The nanobody covers a largely hydrophobic surface of the sulfur carrier protein ThiS, where strands and loops present methionine, valine, leucine and phenylalanine side chains. Lysines and a glycine-rich tail lie at the edges.

The target sequence: MQLTVNGEKKESQAKTIQALLDELGIESKVMAAAVNMNVIKKEQWENYKLEQNDKVEFLQFVGGGA

The starting nanobody, numbered sequentially rather than by an antibody scheme: QVQLVESGGGLVQAGGSLRLSCAASGFTFSIIIMGWYRQAPGKQRELVAAINSDGDTIYADFVKGRFTISRGNAKNTVYLQMNSLSVEDTAVYYCATIVQDLRLRRFLEYWGQGTQVTVSS

Co-folded model of the target and the binder:
């Protein structure tokens, strides 16, 4: 399915927020996620089903690296 | 527009403690993540700690349990309790936040002006 992730269009086979995080390899860096401007609690990421053309925002503080 | 006001910095002897505070103000925003960065002279700015709206925290490896980030009851305030300070913790500490702007329907990042922490031996 086609998604928009942090403003960039992406073709993905992920069906849930958690699957998309696993595909991108970024879960340890992400502190919040939103779909279509709705913030989704971390406890719901495994069960939140993504739909075609969903706008996904993964929010993280970057820098420092360690 | 969000404004961040830091306080609590200053001079402290090694082994001492300081508590930093950061208060965010603004009328059309939901605060999603708040945190602290630091920058020492001649070094790159680095993350210290962050906390999200659910209370989940992250800490940089150099913190080693010495610092604790927390949110105030009003949810617009974040604290950084710094214990067992050493000279290497000397830096300008910056509050930062990611907010949801409900009018613009965007996530925006804001930074404070920084507060100096100086640890003497």

All structures here are computed, so every effect on binding is a prediction, not a measurement. Each mutant is made from the current lead, initially the starting nanobody.

## Asp54Gln + Phe107Ile

Asp54 in CDR2 grazes target Lys41 and Lys42, while Phe107 in CDR3 lies across target Ala34, Met37, Val39, Glu57 and Leu59. When these mutations are introduced, the predicted complex is weaker. No reliable pose emerges. Isoleucine may be too small to replace the ring, though either mutation could be responsible.

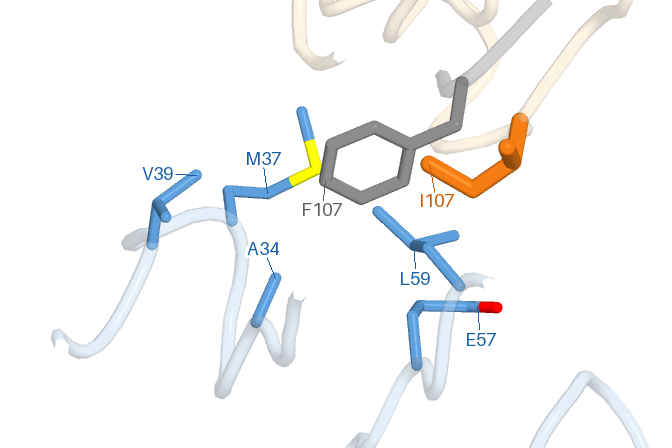
Phe107Ile near target Ala34, Met37, Val39, Glu57 and Leu59, with the old side chain gray, the new one orange and target residues blue. Dashes in these pictures mark polar contacts in a single prediction; the text counts only contacts that most of the models share.

## Ile33Asn + Ile98Leu

Ile33 in CDR1 rests against target Met31, Leu59 and Phe61, and Ile98 in CDR3 also meets that phenylalanine. Per the model, binding moves downward. The binder cannot be placed with confidence, but polar asparagine plausibly suits this oily patch poorly.

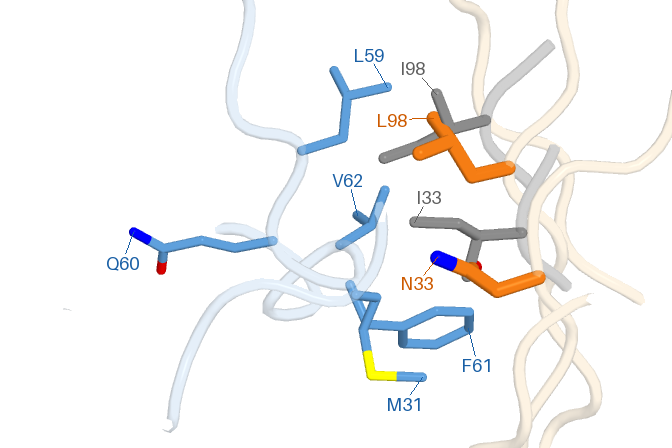
Ile33Asn + Ile98Leu with target Met31, Leu59 and Phe61.

## Ser53Phe + Ile58Lys

In CDR2, Ser53 has no lasting target contact and Ile58 leans on target Met31. For this mutant, we'd expect stronger binding, and it becomes the current lead. Phe53 settles against target Val39 and Lys41. Lys58 keeps the methionine contact and adds a hydrogen bond to the backbone of target Ser28, as a long hydrocarbon stem with a polar tip can. Either gain could explain the improvement.

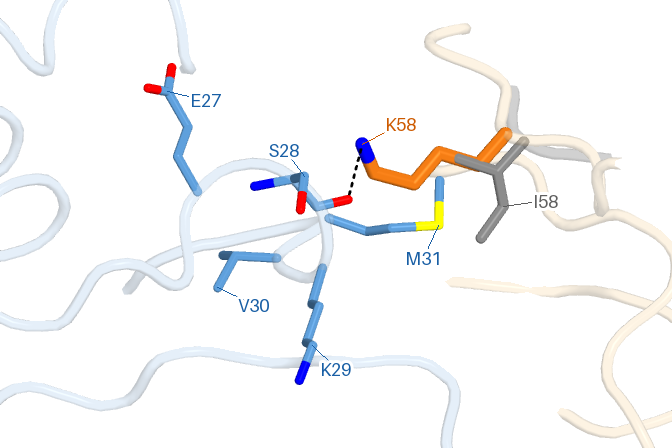
Ile58Lys beside target Glu27 through Met31.

## Ile32Val + Gly35Val

In CDR1, Ile32 contacts target Leu59 and Gly35 skims target Phe61. The mutant loses predicted affinity. Val35 reaches the phenylalanine, but Val32 only brushes target Ala32 and Leu59, and the binder's framework Tyr37 loses its packing and backbone hydrogen bond with target Val62. Together, these losses may outweigh the gain.

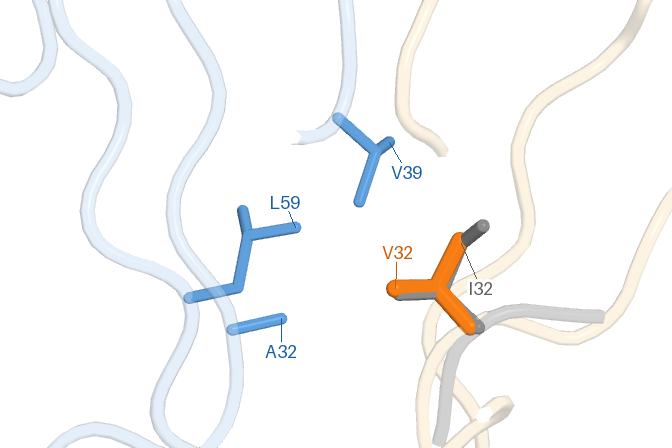
Ile32Val with target Ala32, Val39 and Leu59.

## Met34Thr

Met34 in CDR1 makes only glancing contact with target Phe61. With threonine there, the modeled complex is about as tight, and the lead stays. Thr34 is equally peripheral, which probably explains the tolerance. Binder Ile33 picks up target Ala32 without evident benefit.

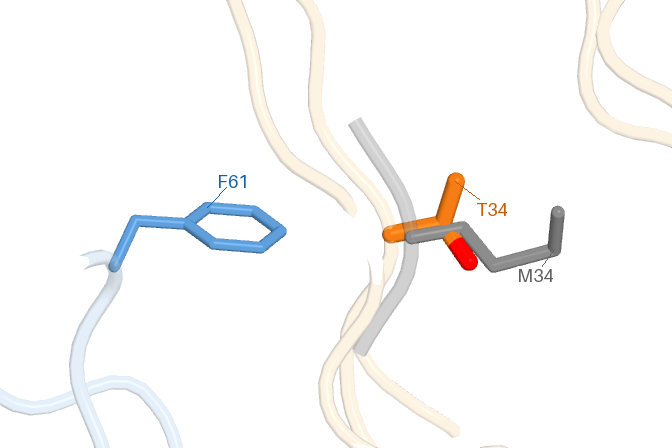
Met34Thr near target Phe61.

## Thr97Met + Gln100Met

In CDR3, Thr97 grazes target Phe61, while Gln100 lies against target Met37 and hydrogen-bonds to its backbone. Computed binding moves neither up nor down. Met97 finds no steady partner. Met100 gives up the hydrogen bond but touches target Met37 and Val39, while binder Phe107 loses that valine, suggesting an even trade.

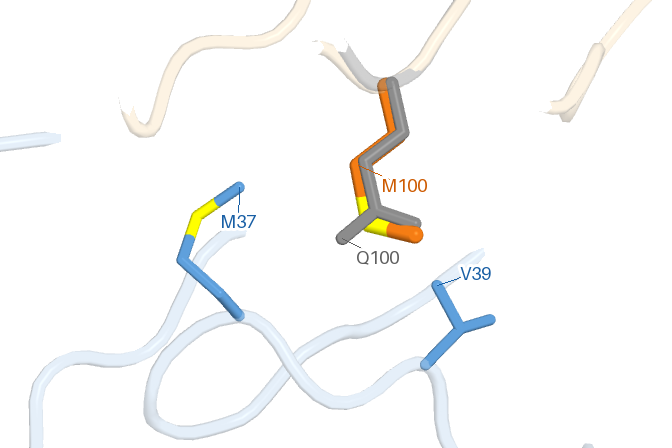
Gln100Met with target Met37 and Val39.

## Gly35Trp

Gly35, lacking a side chain, scarcely reaches target Phe61. For this mutant, we'd expect binding on par with the current lead's. Trp35 presses on the phenylalanine and binder Ile33 gains target Ala32, but binder Ala50 and Gln100 lose their packing against target Met31 and Met37, respectively. The bulk seems merely to redistribute contact.

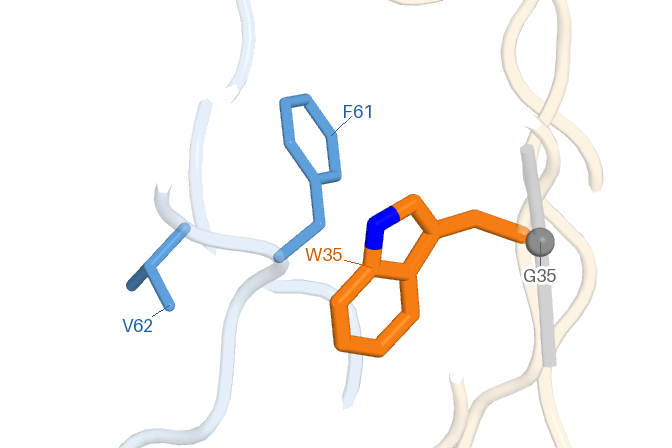
Gly35Trp beside target Phe61 and Val62.

## Ile32Val + Asn52Thr

Ile32 sits against target Leu59, and Asn52 in CDR2 holds target Met31 through packing and a backbone hydrogen bond. The mutant keeps its predicted affinity, without displacing the lead.

Val32 switches to target Val39, and Thr52 hardly reaches the methionine. Binder Tyr37 releases target Val62, and binder Ala50 releases target Phe61. New contacts may compensate: binder Ile33, Leu47 and Ile98 gain target Ala32, Met31 and Gln60, respectively.

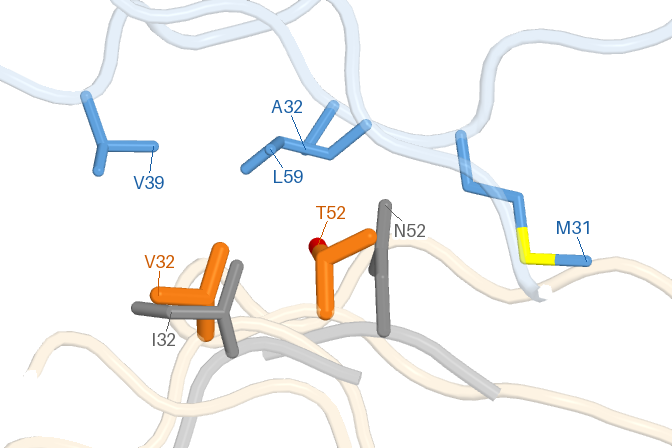
Ile32Val + Asn52Thr with target Met31, Ala32, Val39 and Leu59.

## Arg105Ser

Arg105 in CDR3 lightly touches target Met37. When serine is introduced, the predicted complex is essentially no different. The faint contact persists, so arginine's length and charge appear to contribute little here.

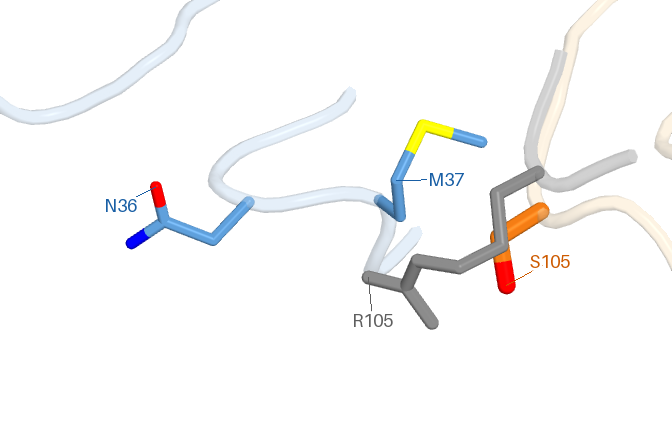
Arg105Ser near target Asn36 and Met37.

## Asp56Tyr + Ala96Val

Asp56 in CDR2 skims target Met31 and Lys42, and Ala96 in CDR3 contacts target Phe61. Per the model, binding moves upward, making this the current lead.

Tyr56 lies against both the methionine and the lysine, whose long side chains suit an aromatic face. Val96 offers the phenylalanine a larger nonpolar group. Binder Ile32 and Ile33 gain target Val39 and Ala32, though binder Tyr37 loses its packing with target Val62. Better hydrophobic coverage is the likely cause, with each mutation's share unknown.

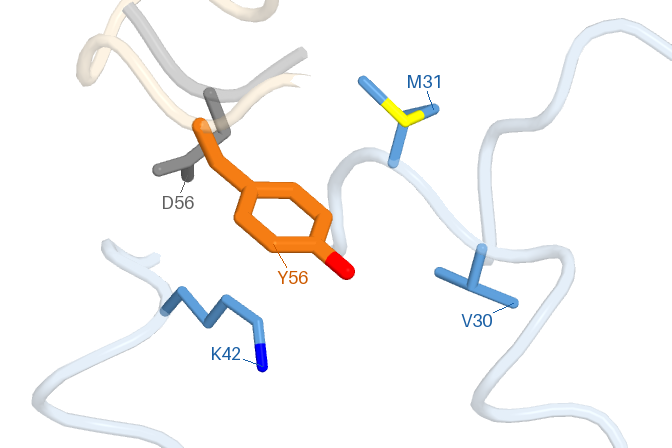
Asp56Tyr with target Val30, Met31 and Lys42.

## Asn52Asp + Arg106Tyr

Asn52 packs and hydrogen-bonds with target Met31, while Arg106 in CDR3 grazes target Met37. We'd expect this mutant to bind far more weakly than the current lead.

Tyr106 stays peripheral, and Asp52 loses the hydrogen bond and most of the contact. Binder Ile33, Tyr37 and Ala50 also shed contacts, although binder Asp54 gains a salt bridge to target Lys41. Since the Thr52 mutant tolerates losing that hydrogen bond, the altered charges or wider loosening may matter more.

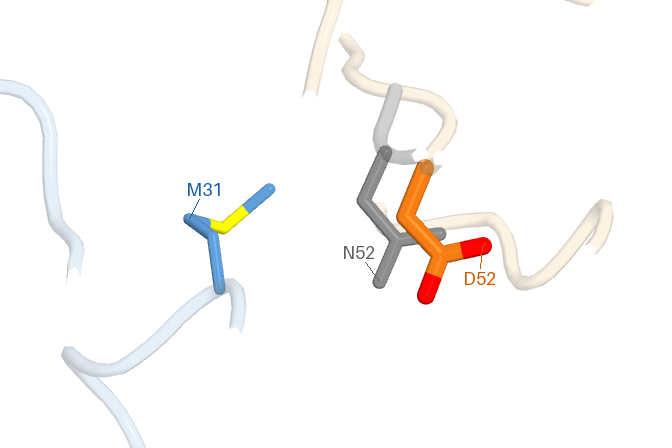
Asn52Asp beside target Met31.

## Phe107Trp

Phe107 spans target Ala34, Met37, Val39, Glu57 and Leu59. The tryptophan mutant loses affinity in the model. Trp107 retains these partners and hydrogen-bonds to the glutamate, and binder Asp54 and Lys58 gain contacts too. However, binder Ile32 loses target Val39, and binder Tyr37 loses target Gly64. The larger ring may fit less comfortably, but the contacts do not clearly explain the decline.

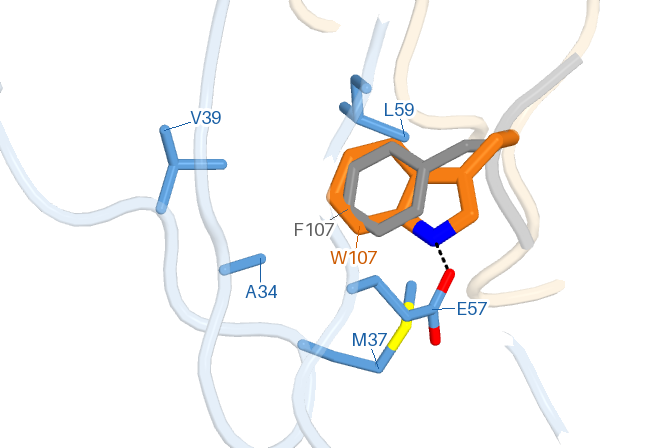
Phe107Trp with target Ala34, Met37, Val39, Glu57 and Leu59.

## Met34Phe + Ile98Trp

Met34 brushes target Phe61, while Ile98 now rests on target Gln60 and Phe61. With both mutations, the predicted complex is weaker. Phe34 has no stable contact. Trp98 meets target Leu59 and hydrogen-bonds to the Gln60 backbone, and binder Tyr37 trades the target's tail glycines for Val62. Losing position 98's hold on the phenylalanine may be the cost.

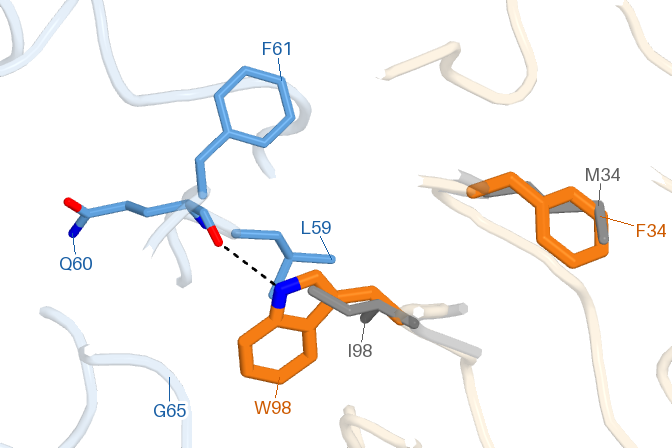
Met34Phe + Ile98Trp near target Leu59, Gln60 and Phe61.

## Gln100Trp + Arg105Leu

Both residues now lie against target Met37, with Gln100 also bonding to its backbone. Modeled binding moves downward. Trp100 keeps these interactions and adds target Ala34, Val39 and Glu57, while Leu105 stays on the methionine. But the pose shifts, separating binder Ile33 from target Ala32 and binder Tyr37 from the tail glycines. Tryptophan may crowd the patch that binder Phe107 already occupies.

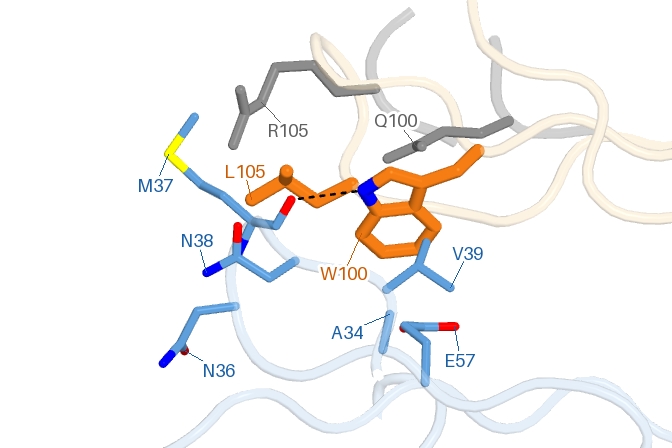
Gln100Trp + Arg105Leu with target Ala34, Met37, Val39 and Glu57.

## Arg105Lys

Arg105 leans on target Met37. With lysine, we'd expect binding comparable to the current lead's. Lys105 touches the methionine only faintly, and binder Tyr37 loses target Gly63, suggesting that neither contact matters much.

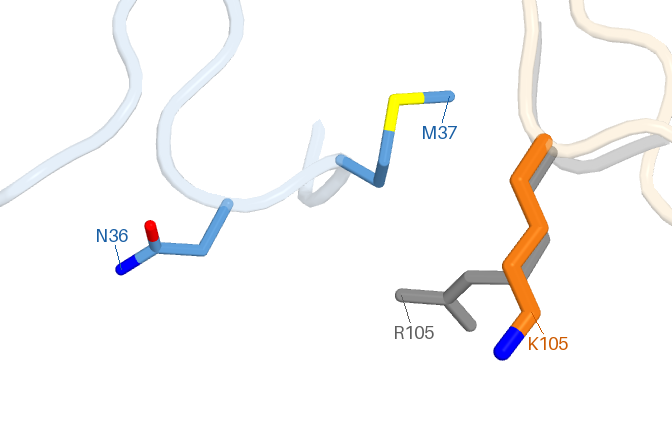
Arg105Lys near target Asn36 and Met37.

## Asn52Met + Thr97Phe

Asn52 grips target Met31, and Thr97 skims target Phe61. This mutant suffers a large loss of predicted affinity. Phe97 remains marginal, while Met52 keeps the packing without the hydrogen bond. Binder Tyr56 and Lys58 both lose target Met31, although binder Leu47 gains it. Disruption around that methionine is a plausible cause, but Phe97 may contribute.

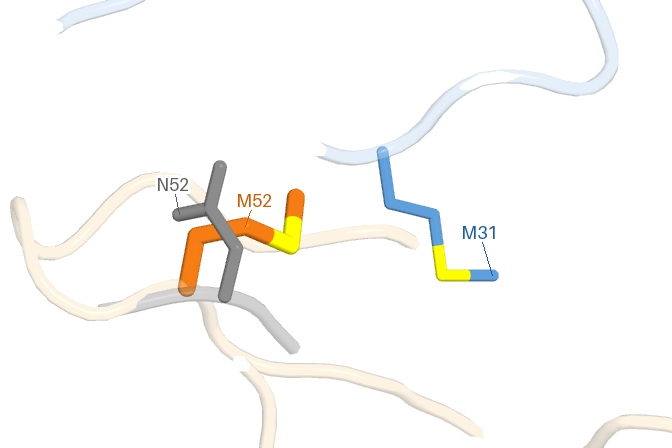
Asn52Met beside target Met31.

## Ala50Leu + Lys58Gln

Ala50 in CDR2 contacts target Met31 and Phe61, while Lys58 touches that methionine and bonds to the backbone of target Ser28. With both replaced, the computed complex is about as tight, and the lead stands. The new residues preserve these interactions, so position 58 apparently needs no positive charge.

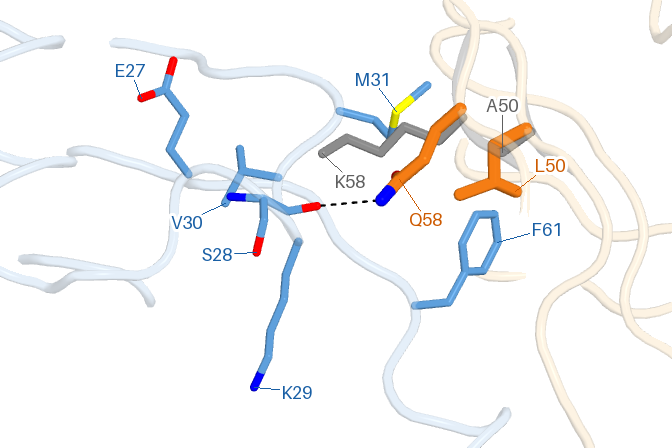
Ala50Leu + Lys58Gln with target Ser28, Met31 and Phe61.

## Phe53Asp + Tyr56Asp

Phe53 covers target Val39 and Lys41, and Tyr56 covers target Met31 and Lys42. Per the model, binding falls. Asp53 makes no lasting contact, and Asp56 only grazes its neighbors. Despite the lysines' positive charge, this edge seems to reward aromatic packing over short acidic side chains.

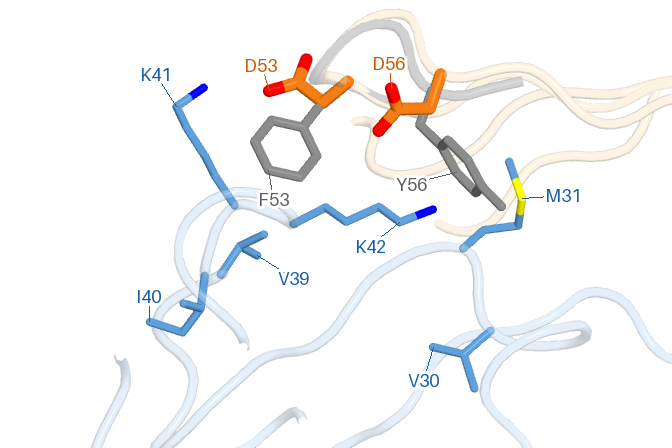
Phe53Asp + Tyr56Asp with target Met31, Val39, Lys41 and Lys42.

## Glu109Gln

Glu109 in CDR3 scarcely contacts target Phe61. For this mutant, we'd expect stronger binding, and it becomes the current lead. Gln109 nestles against the phenylalanine and hydrogen-bonds to the backbone of target Val62. Its neutral amide can donate a hydrogen bond, unlike a carboxylate, and is probably easier to bury beside the ring.

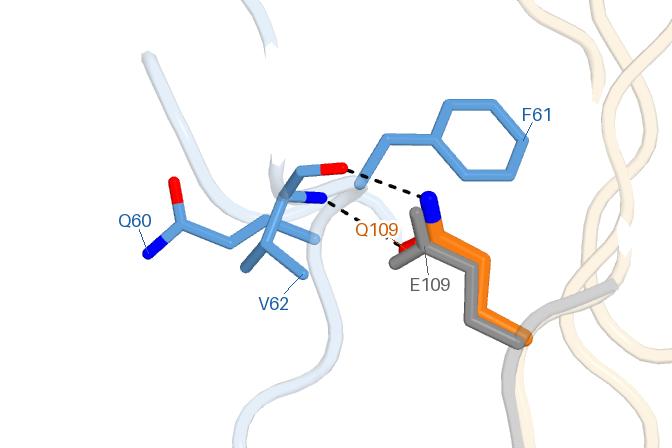
Glu109Gln with target Gln60, Phe61 and Val62.

## The final design

The best design carries Ser53Phe + Asp56Tyr + Ile58Lys + Ala96Val + Glu109Gln. It is predicted to bind far better than the starting nanobody, with a confidently modeled interface.

Its sequence: QVQLVESGGGLVQAGGSLRLSCAASGFTFSIIIMGWYRQAPGKQRELVAAINFDGYTKYADFVKGRFTISRGNAKNTVYLQMNSLSVEDTAVYYCVTIVQDLRLRRFLQYWGQGTQVTVSS

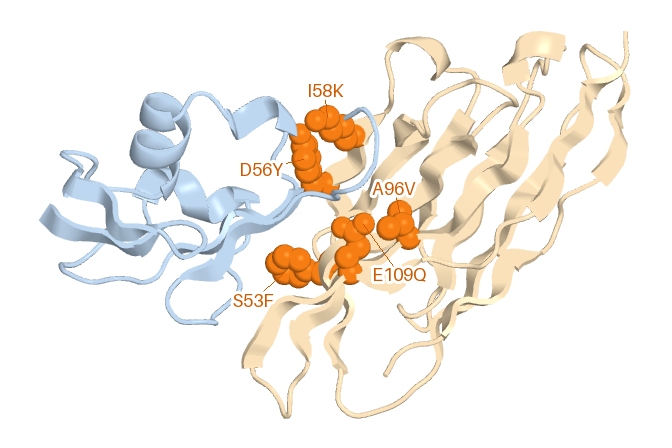
The final complex, with the target pale blue, the binder pale orange and side chains that differ from the start as orange spheres.

## What ThiS wants from a binder

The predictions favor a hydrophobic center, with binder Ile33, Tyr37, Ala50, Val96 and Ile98 around target Phe61, and binder Phe107 across the neighboring patch. They favor aromatic rings at binder positions 53 and 56, beside the target's lysines. Polar side chains fit where they reach target backbone: asparagine at 52, lysine or glutamine at 58, and glutamine at 100 and 109.

The models disfavor tryptophan at 107 and aspartates at 53 and 56 together. Judging only from paired mutations, they also advise against asparagine at 33, isoleucine at 107, tryptophan at 98 or 100, and especially aspartate or methionine at 52. Extra bulk or an added hydrogen bond is no guarantee of better predicted binding when it disturbs the packing already in place.